# Interface mutations in a nanobody designed against Darcynin

## The starting complex

The target is Darcynin from Mesoterricola, possibly a single domain of the protein, and the binder is a 120-residue nanobody.

Target sequence: MKYMVVMTMKFSSAWLAMPREQRNRFNETRLGPILGRYQERVRLRFFDAEAFRADVSDFVLFEFEDPKDYYFLMEELRDTELFTQDWITVKDLFLGIEGGYREFEKEMQHE

Starting nanobody: QVQLQESGGGLVQAGGSLRLSCAASGSISSNNSMGWYRQAPGKQRELLASINSLGETDYADSVKDRFTISRDNAKNTVYLQINSLKPEDTAVYYCNSLYVLDHISIESYWGQGTQVTVSS

This is the structural model for those sequences.
Amino acid sequence: MKYMVVMTMKFSSAWLAMPREQRNRFNETRLGPILGRYQERVRLRFFDAEAFRADVSDFVLFEFEDPKDYYFLMEELRDTELFTQDWITVKDLFLGIEGGYREFEKEMQHE
Amino acid sequence: QVQLQESGGGLVQAGGSLRLSCAASGSISSNNSMGWYRQAPGKQRELLASINSLGETDYADSVKDRFTISRDNAKNTVYLQINSLKPEDTAVYYCNSLYVLDHISIESYWGQGTQVTVSS
């Protein structure tokens, strides 16, 4: 069964004001190892949203088959400065199951 | 775009060693991380080792004492030295280039893989 989480977020002015070299170092040395470790278990897709909503800069789709993989990824991310220094703010977070009703109907038609 | 080509795989006896190479071409970011993954039949692809643009390395616990990643920036090539090989190391080994953009966006590119087979 395949799951999708949608996370909408806003990058803070503290992050945006940080020198690009410092942001690049954080991305490479803190986020890189985490995202690389999970990239085969949780597929991420990133979307720029600033042109469409004032209070959301980006949203991310997390696609996974095992909720444990998503949860562990989020725990590692929450331990980074993205969250501990409020460099991003999560606006909305919601979960869906791809084809959940279709699977229910298939099972109800047996027996 | 980034293109990756692995080489150096083959058949080797248990206890032996191989050196895998991954040649990178195309538009390579100066802030990319390079990594080696493997996939045994019926299993998910797993990260073995990574090396960032600063030369900092990270290893999976299962291979920490036996595998060494290195990179030669002049040749745009990353290497994986794999020593003390066991039959359990039999897998297709993949090279990956990972670049984390601002706003936590990812660019990830994969090679075609190179087979490593360890016989007892």

Structures and outcomes alike are computed, with each mutation's effect inferred from a predicted complex and none measured. Numbering is sequential along each chain, not by an antibody scheme, and residues belong to the binder unless assigned to the target.

The nanobody lies along a helical face of the target. CDR2 meets target Glu28 and Arg37, while framework residues Tyr37, Arg45 and Trp110 gather around target Gln39 and Glu40. CDR3 passes target Arg23 and Asn27 and reaches a hydrophobic patch that includes target Phe11, Phe46 and Leu82. Each variant is built on, and compared with, the current lead.

## The CDR3 tip and CDR2

The first variant is Ile104→Leu, at a CDR3 residue that packs against target Met9, Phe11, Phe46 and Leu82. The modelled interface improves, and the variant becomes the current lead. Leucine keeps Met9 and Leu82 but loses the phenylalanines, so the contacts do not explain the gain. Moving the branch away from the backbone may suit the loop's shape.

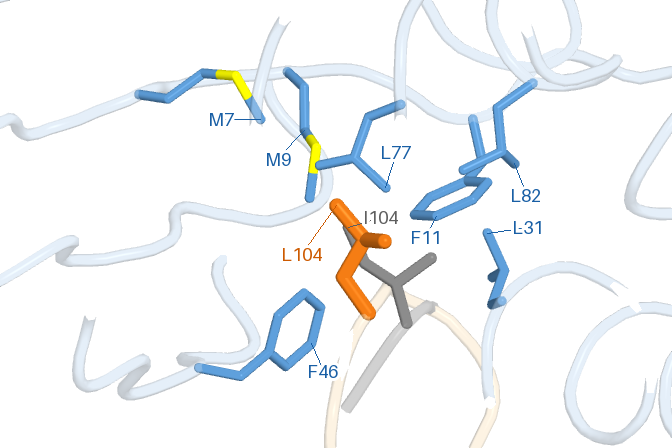
Ile104→Leu near target Met9, Phe11, Phe46 and Leu82, with the old side chain gray, the new one orange and target residues blue. Each close-up shows one of several predicted models, with close polar atoms joined by dashes; a bond that most other predictions lack is treated as absent in the text.

Asp58→Glu/Asn96→Ser/Ser105→Phe alters a CDR2 salt bridge to target Arg37, a CDR3 hydrogen bond to target Gln39 and CDR3 packing on target Phe46. The result is a large predicted loss. The model cannot place this binder with confidence, so there are no reliable contacts from which to read a cause.

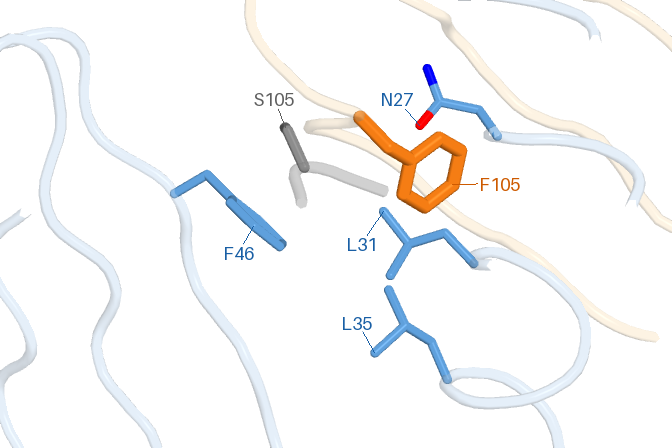
Ser105→Phe with target Asn27, Leu31, Leu35 and Phe46.

In Glu56→Lys/Asp58→Ala/Ser105→Arg, the original residues respectively graze target Thr29, pair with target Arg37 and rest on target Phe46. By the model, this variant is much less likely to bind. Arg105 forms salt bridges with the target's Asp48 and Asp58, but neither CDR2 replacement holds a steady contact. The new ion pairs apparently cannot offset the weakened CDR2 attachment.

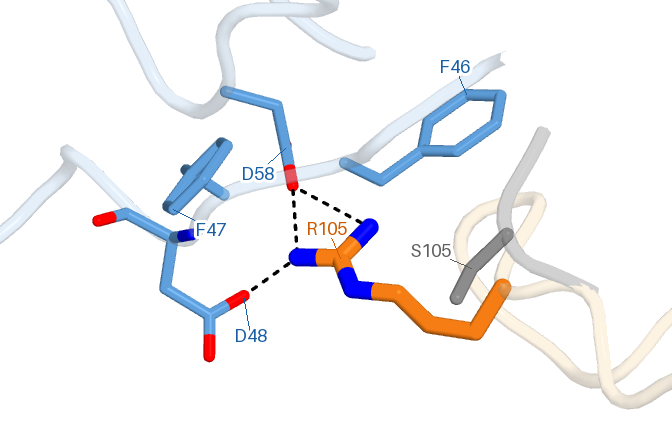
Ser105→Arg with target Phe46, Asp48 and Asp58.

Asn52→Ser/Leu104→Ile/Ser105→Ala changes a CDR2 residue lying against target Glu28, along with the CDR3 pair on target Met9, Leu82 and Phe46. The modelled interface deteriorates sharply. Ser52 and Ala105 keep their partners, Ile104 shifts to target Leu31 and Phe46, and Tyr37 loses its packing on target Gln39 and Glu40. Undoing the leucine probably contributes, though it is not isolated here.

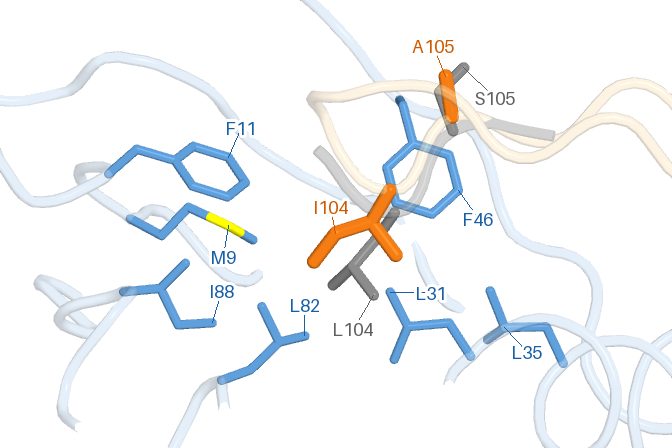
Leu104→Ile/Ser105→Ala among target Met9, Phe11, Leu31, Phe46 and Leu82.

Ser53→Asn/Val100→His/His103→Met replaces a serine hydrogen-bonded to target Glu28, a valine packed on target Asn27, Leu31 and Leu35, and a histidine that touches target Phe11 and Phe46 and bonds to target Asp58. A large predicted loss follows. Met103 finds hydrophobic partners and His100 bonds to the backbone of target Asn27, but Asn53 only brushes Glu28. Giving up the hydrogen bonds to both target acids may outweigh the new contacts.

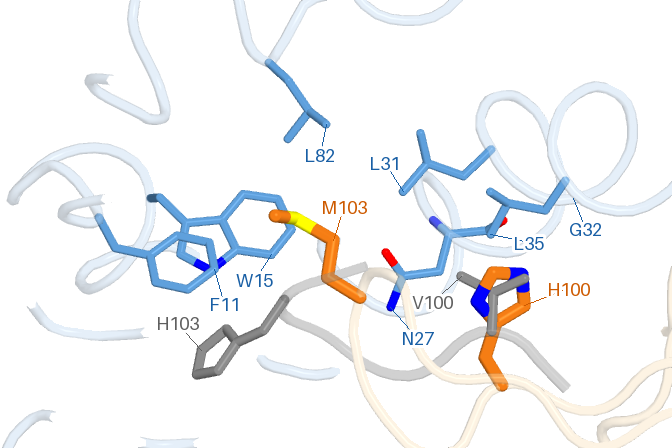
His103→Met/Val100→His with target Phe11, Trp15, Asn27, Leu31 and Leu82.

Ser53→Arg/Leu54→Ile/Leu104→Met involves the same serine, its neighbor on target Arg25, and the leucine on target Met9 and Leu82. Predicted binding falls steeply. Arg53 pairs with target Glu21 and Glu28, and Met104 packs on target Phe46 and Leu82. However, Ile54 leaves Arg25 and Tyr37 again loses packing, suggesting that the binder sits less well overall.

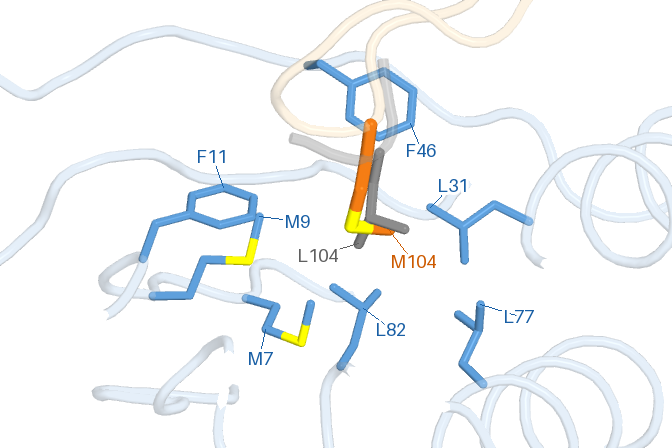
Leu104→Met with target Met9, Phe11, Phe46 and Leu82.

## The target's arginines and the helix facing CDR1

Leu54→Gln/Asp58→Asn/Asp102→Ser changes the leucine on target Arg25 and two aspartates. Asp58 pairs with target Arg37, while Asp102 in CDR3 pairs with target Arg20 and Arg23 and bonds to target Asn27. The model rates binding as far less likely. Gln54 still packs on Arg25, but Asn58 and Ser102 make only glancing contacts. Losing salt bridges in both loops is a plausible cause.

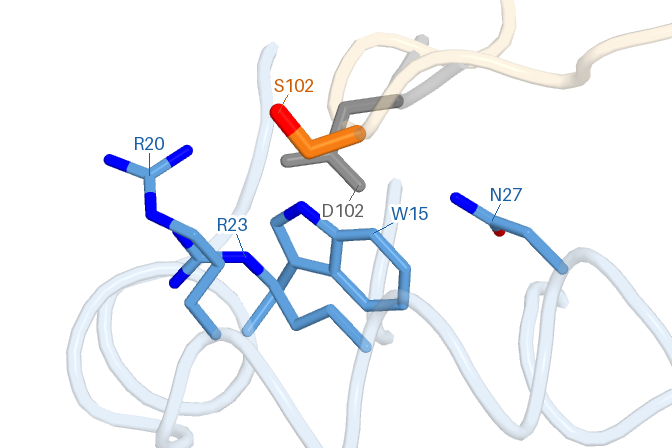
Asp102→Ser with target Trp15, Arg20, Arg23 and Asn27.

Asp58→Lys/Asp102→Glu/Ser105→Gly revisits those arginine-bound aspartates and the serine on target Phe46. This gives a predicted loss. Glu102 preserves its salt bridges and bonds to target Trp15, whereas Gly105 hardly reaches Phe46. Lys58 rests on target Pro33 and cannot pair with the similarly charged target Arg37, which probably accounts for some of the decline.

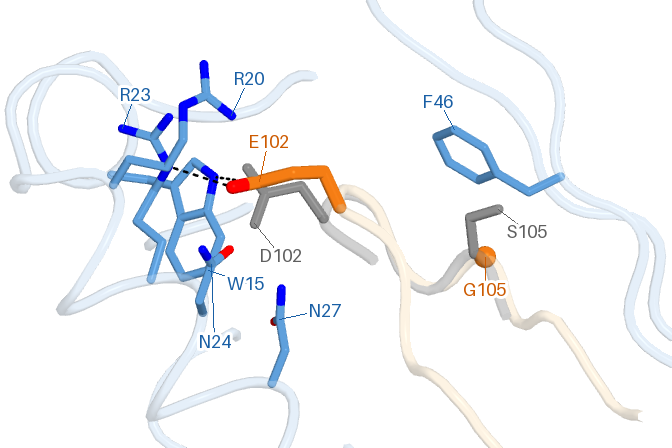
Asp102→Glu/Ser105→Gly with target Trp15, Arg20, Arg23 and Phe46.

Asn31→His/Asp58→Glu/Ser105→Glu combines a CDR1 residue hydrogen-bonded to target Glu28 with the partners of target Arg37 and Phe46. The modelled interface improves, and all three mutations enter the current lead. His31 bonds to target Glu21 and Glu28 and packs on target Asn24. Glu58 keeps the salt bridge and touches target Pro33, while Glu105 stays on Phe46. The histidine's wider reach is an appealing explanation, but it is not tested alone.

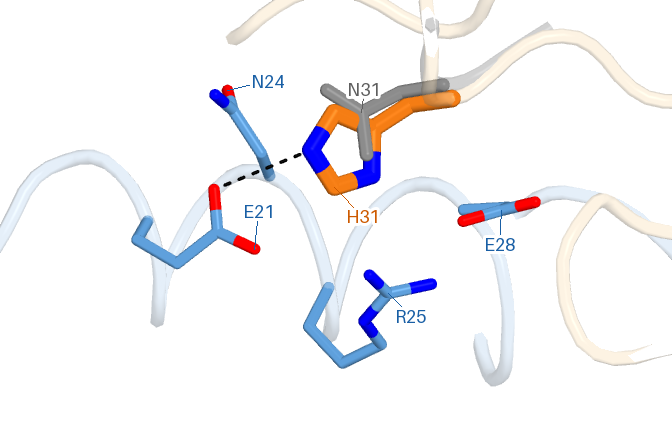
Asn31→His with target Glu21, Asn24, Arg25 and Glu28.

Asn52→Thr/Asp102→Pro/His103→Arg alters the packing on target Glu28, the aspartate bound to target Arg23 and Asn27, and the histidine on target Phe11, Phe46 and Asp58. The variant is less likely to bind, by the model. Thr52 stays on Glu28, Pro102 makes only faint contacts, and Arg103 turns to target Glu50. His31 also loses Glu28, so the cost may be spread across several loops.

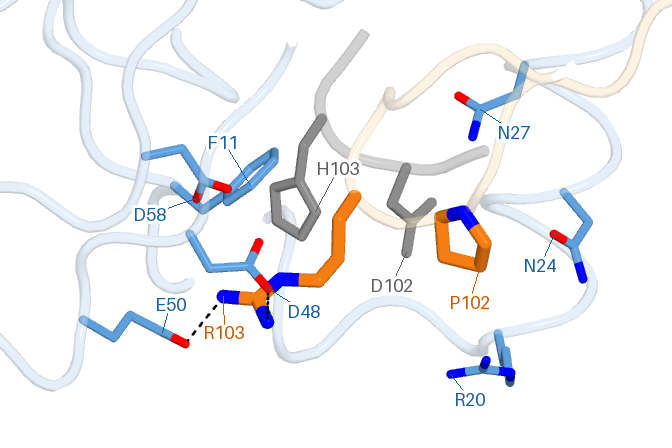
His103→Arg/Asp102→Pro with target Phe11, Arg20, Asn27, Glu50 and Asp58.

In Ser33→Leu/Leu101→Asn/Asp102→Pro, the CDR1 serine scarcely reaches target Glu28, Leu101 bonds through its backbone to target Asn27, and Asp102 engages target Arg23 and Asn27. The outcome is a predicted gain, and all three are carried forward. Leu33 covers target Gly32 and Pro33, and Asn101 retains the backbone bond. Pro102 now packs on target Arg20, Arg23 and Asn24, with its backbone accepting hydrogen bonds from target Trp15 and Arg23. Proline may stabilize a useful turn, although the preceding variant suggests that this depends on its neighbors.

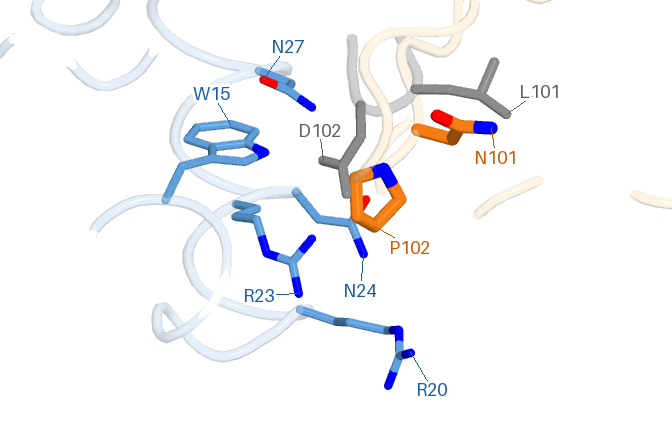
Asp102→Pro/Leu101→Asn with target Trp15, Arg20, Arg23, Asn24 and Asn27.

His31→Leu/Leu33→Ile/Asn96→Asp changes the histidine bonded to target Glu21 and Glu28, the leucine over target Gly32 and Pro33, and the asparagine bonded to target Gln39. The modelled interface deteriorates greatly. Ile33 and Asp96 preserve their contacts, but Leu31 keeps only target Asn24, which Tyr99 and Pro102 both release. Leucine's inability to hydrogen-bond to the glutamates is a likely factor.

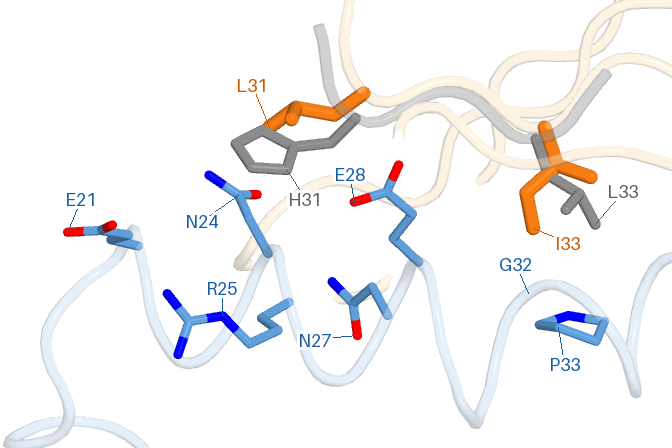
Leu33→Ile/His31→Leu with target Glu21, Asn24, Glu28, Gly32 and Pro33.

## Contacts along CDR2 and CDR3

Glu58→Asp shortens the side chain paired with target Arg37. Predicted binding is essentially unchanged, and the current lead keeps glutamate. Aspartate forms the same salt bridge, suggesting that charge matters more than length here and that the earlier gain involving Glu58 owes more to its companion mutations.

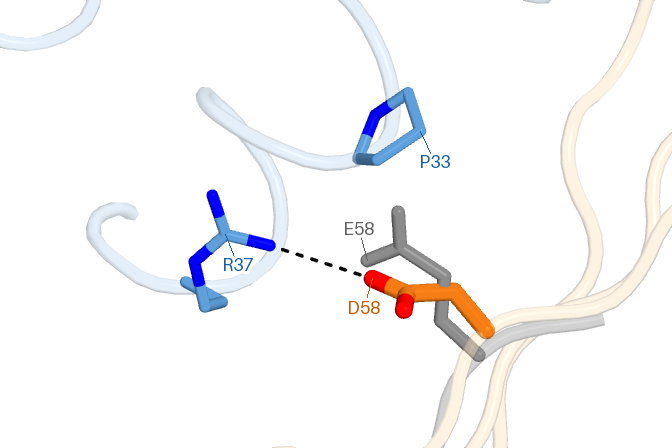
Glu58→Asp with target Pro33 and Arg37.

Ser53→Val acts on a residue that now hydrogen-bonds to target Arg25 and Glu28. On its own, it produces a predicted loss. Valine makes only marginal contact with Glu28. A small hydroxyl-bearing side chain seems to suit this charged spot, consistent with the losses in variants carrying asparagine or arginine.

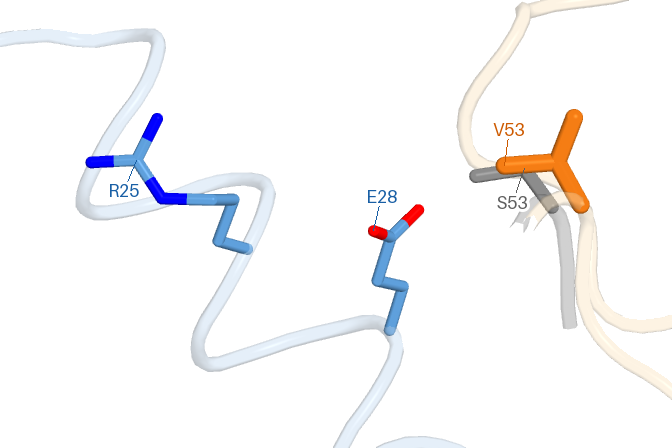
Ser53→Val with target Arg25 and Glu28.

Asn96→Ser/Tyr99→Trp/Ser108→Pro changes CDR3 hydrogen bonds to target Gln39, made by Asn96 and Ser108, and to target Asn24, made by Tyr99. By the model, binding becomes less likely. Trp99 still bonds to Asn24, but Ser96 and Pro108 both lose their bonds to Gln39. Thinning the polar network around that glutamine probably costs more than Tyr37's renewed packing on it recovers.

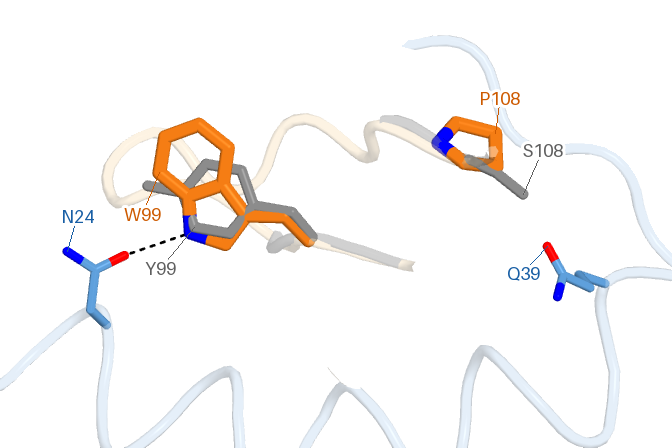
Tyr99→Trp/Ser108→Pro with target Asn24 and Gln39.

Leu104→Tyr enlarges a residue now nestled among target Phe11, Trp15, Phe46 and Leu82. The modelled interface deteriorates. Tyrosine retains the aromatic partners and bonds to target Asn27, but exchanges Leu82 for target Leu31. Pro102 loses its backbone hydrogen bonds and His103 leaves Phe11, so the larger ring appears to displace the adjoining turn.

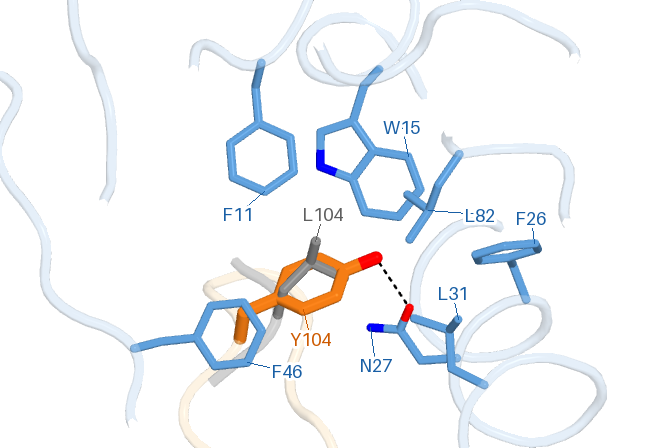
Leu104→Tyr with target Phe11, Trp15, Asn27, Leu31, Phe46 and Leu82.

Asn52→Thr/Glu58→Tyr/Asn101→Ile modifies the packing on target Glu28, the salt bridge to target Arg37 and the residue whose backbone bonds to target Asn27. The predicted loss is large. Thr52 and Ile101 keep their contacts, but Tyr58 merely packs on Arg37, and Pro102 loses its bond to target Arg23. The missing charge may again contribute, since every variant without an acid at binder position 58 fares worse.

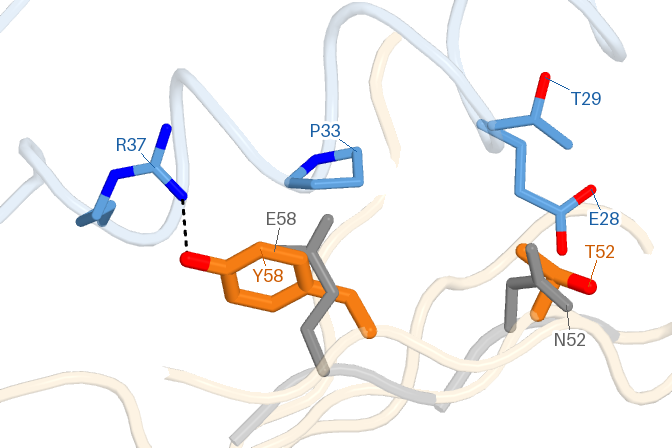
Asn52→Thr/Glu58→Tyr with target Glu28, Thr29, Pro33 and Arg37.

## The resulting interface

The best design carries Asn31→His/Ser33→Leu/Asp58→Glu/Leu101→Asn/Asp102→Pro/Ile104→Leu/Ser105→Glu. Its interface is confidently modelled, and it is predicted to be much more likely to bind than the starting nanobody.

Final nanobody: QVQLQESGGGLVQAGGSLRLSCAASGSISSHNLMGWYRQAPGKQRELLASINSLGETEYADSVKDRFTISRDNAKNTVYLQINSLKPEDTAVYYCNSLYVNPHLEIESYWGQGTQVTVSS

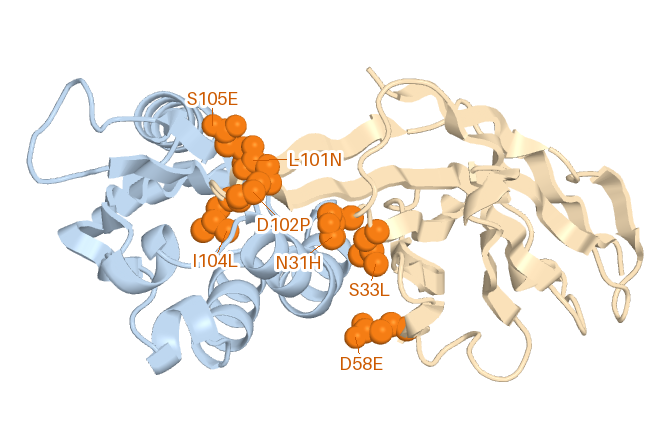
The final complex, with the target pale blue, the binder pale orange and the side chains that differ from the start as orange spheres.

The predictions favor polar partners along the target's helical face: histidine at binder position 31 for target Glu21 and Glu28, serine at 53 for target Arg25 and Glu28, and either acid at 58 for target Arg37. They also favor keeping Tyr37, Asn96 and Ser108 bonded to target Gln39. Among nonpolar contacts, they favor leucine at 104 in the aromatic patch, with Ile106 alongside on target Phe46.

Leu33 over target Gly32 and Pro33 is favored together with the Asn101–Pro102 turn, and His103 is best retained beside target Phe11 and Asp58. Support for these positions, and for His31, comes from combined mutations. Glu105 lies near the like-charged target Asp48 and has no demonstrated benefit of its own.

The predictions argue against removing the charge at 58, replacing the hydroxyl at 53, or putting isoleucine or tyrosine at 104. They also discourage trading established contacts for new arginine salt bridges, since every variant that introduces one is modelled as worse.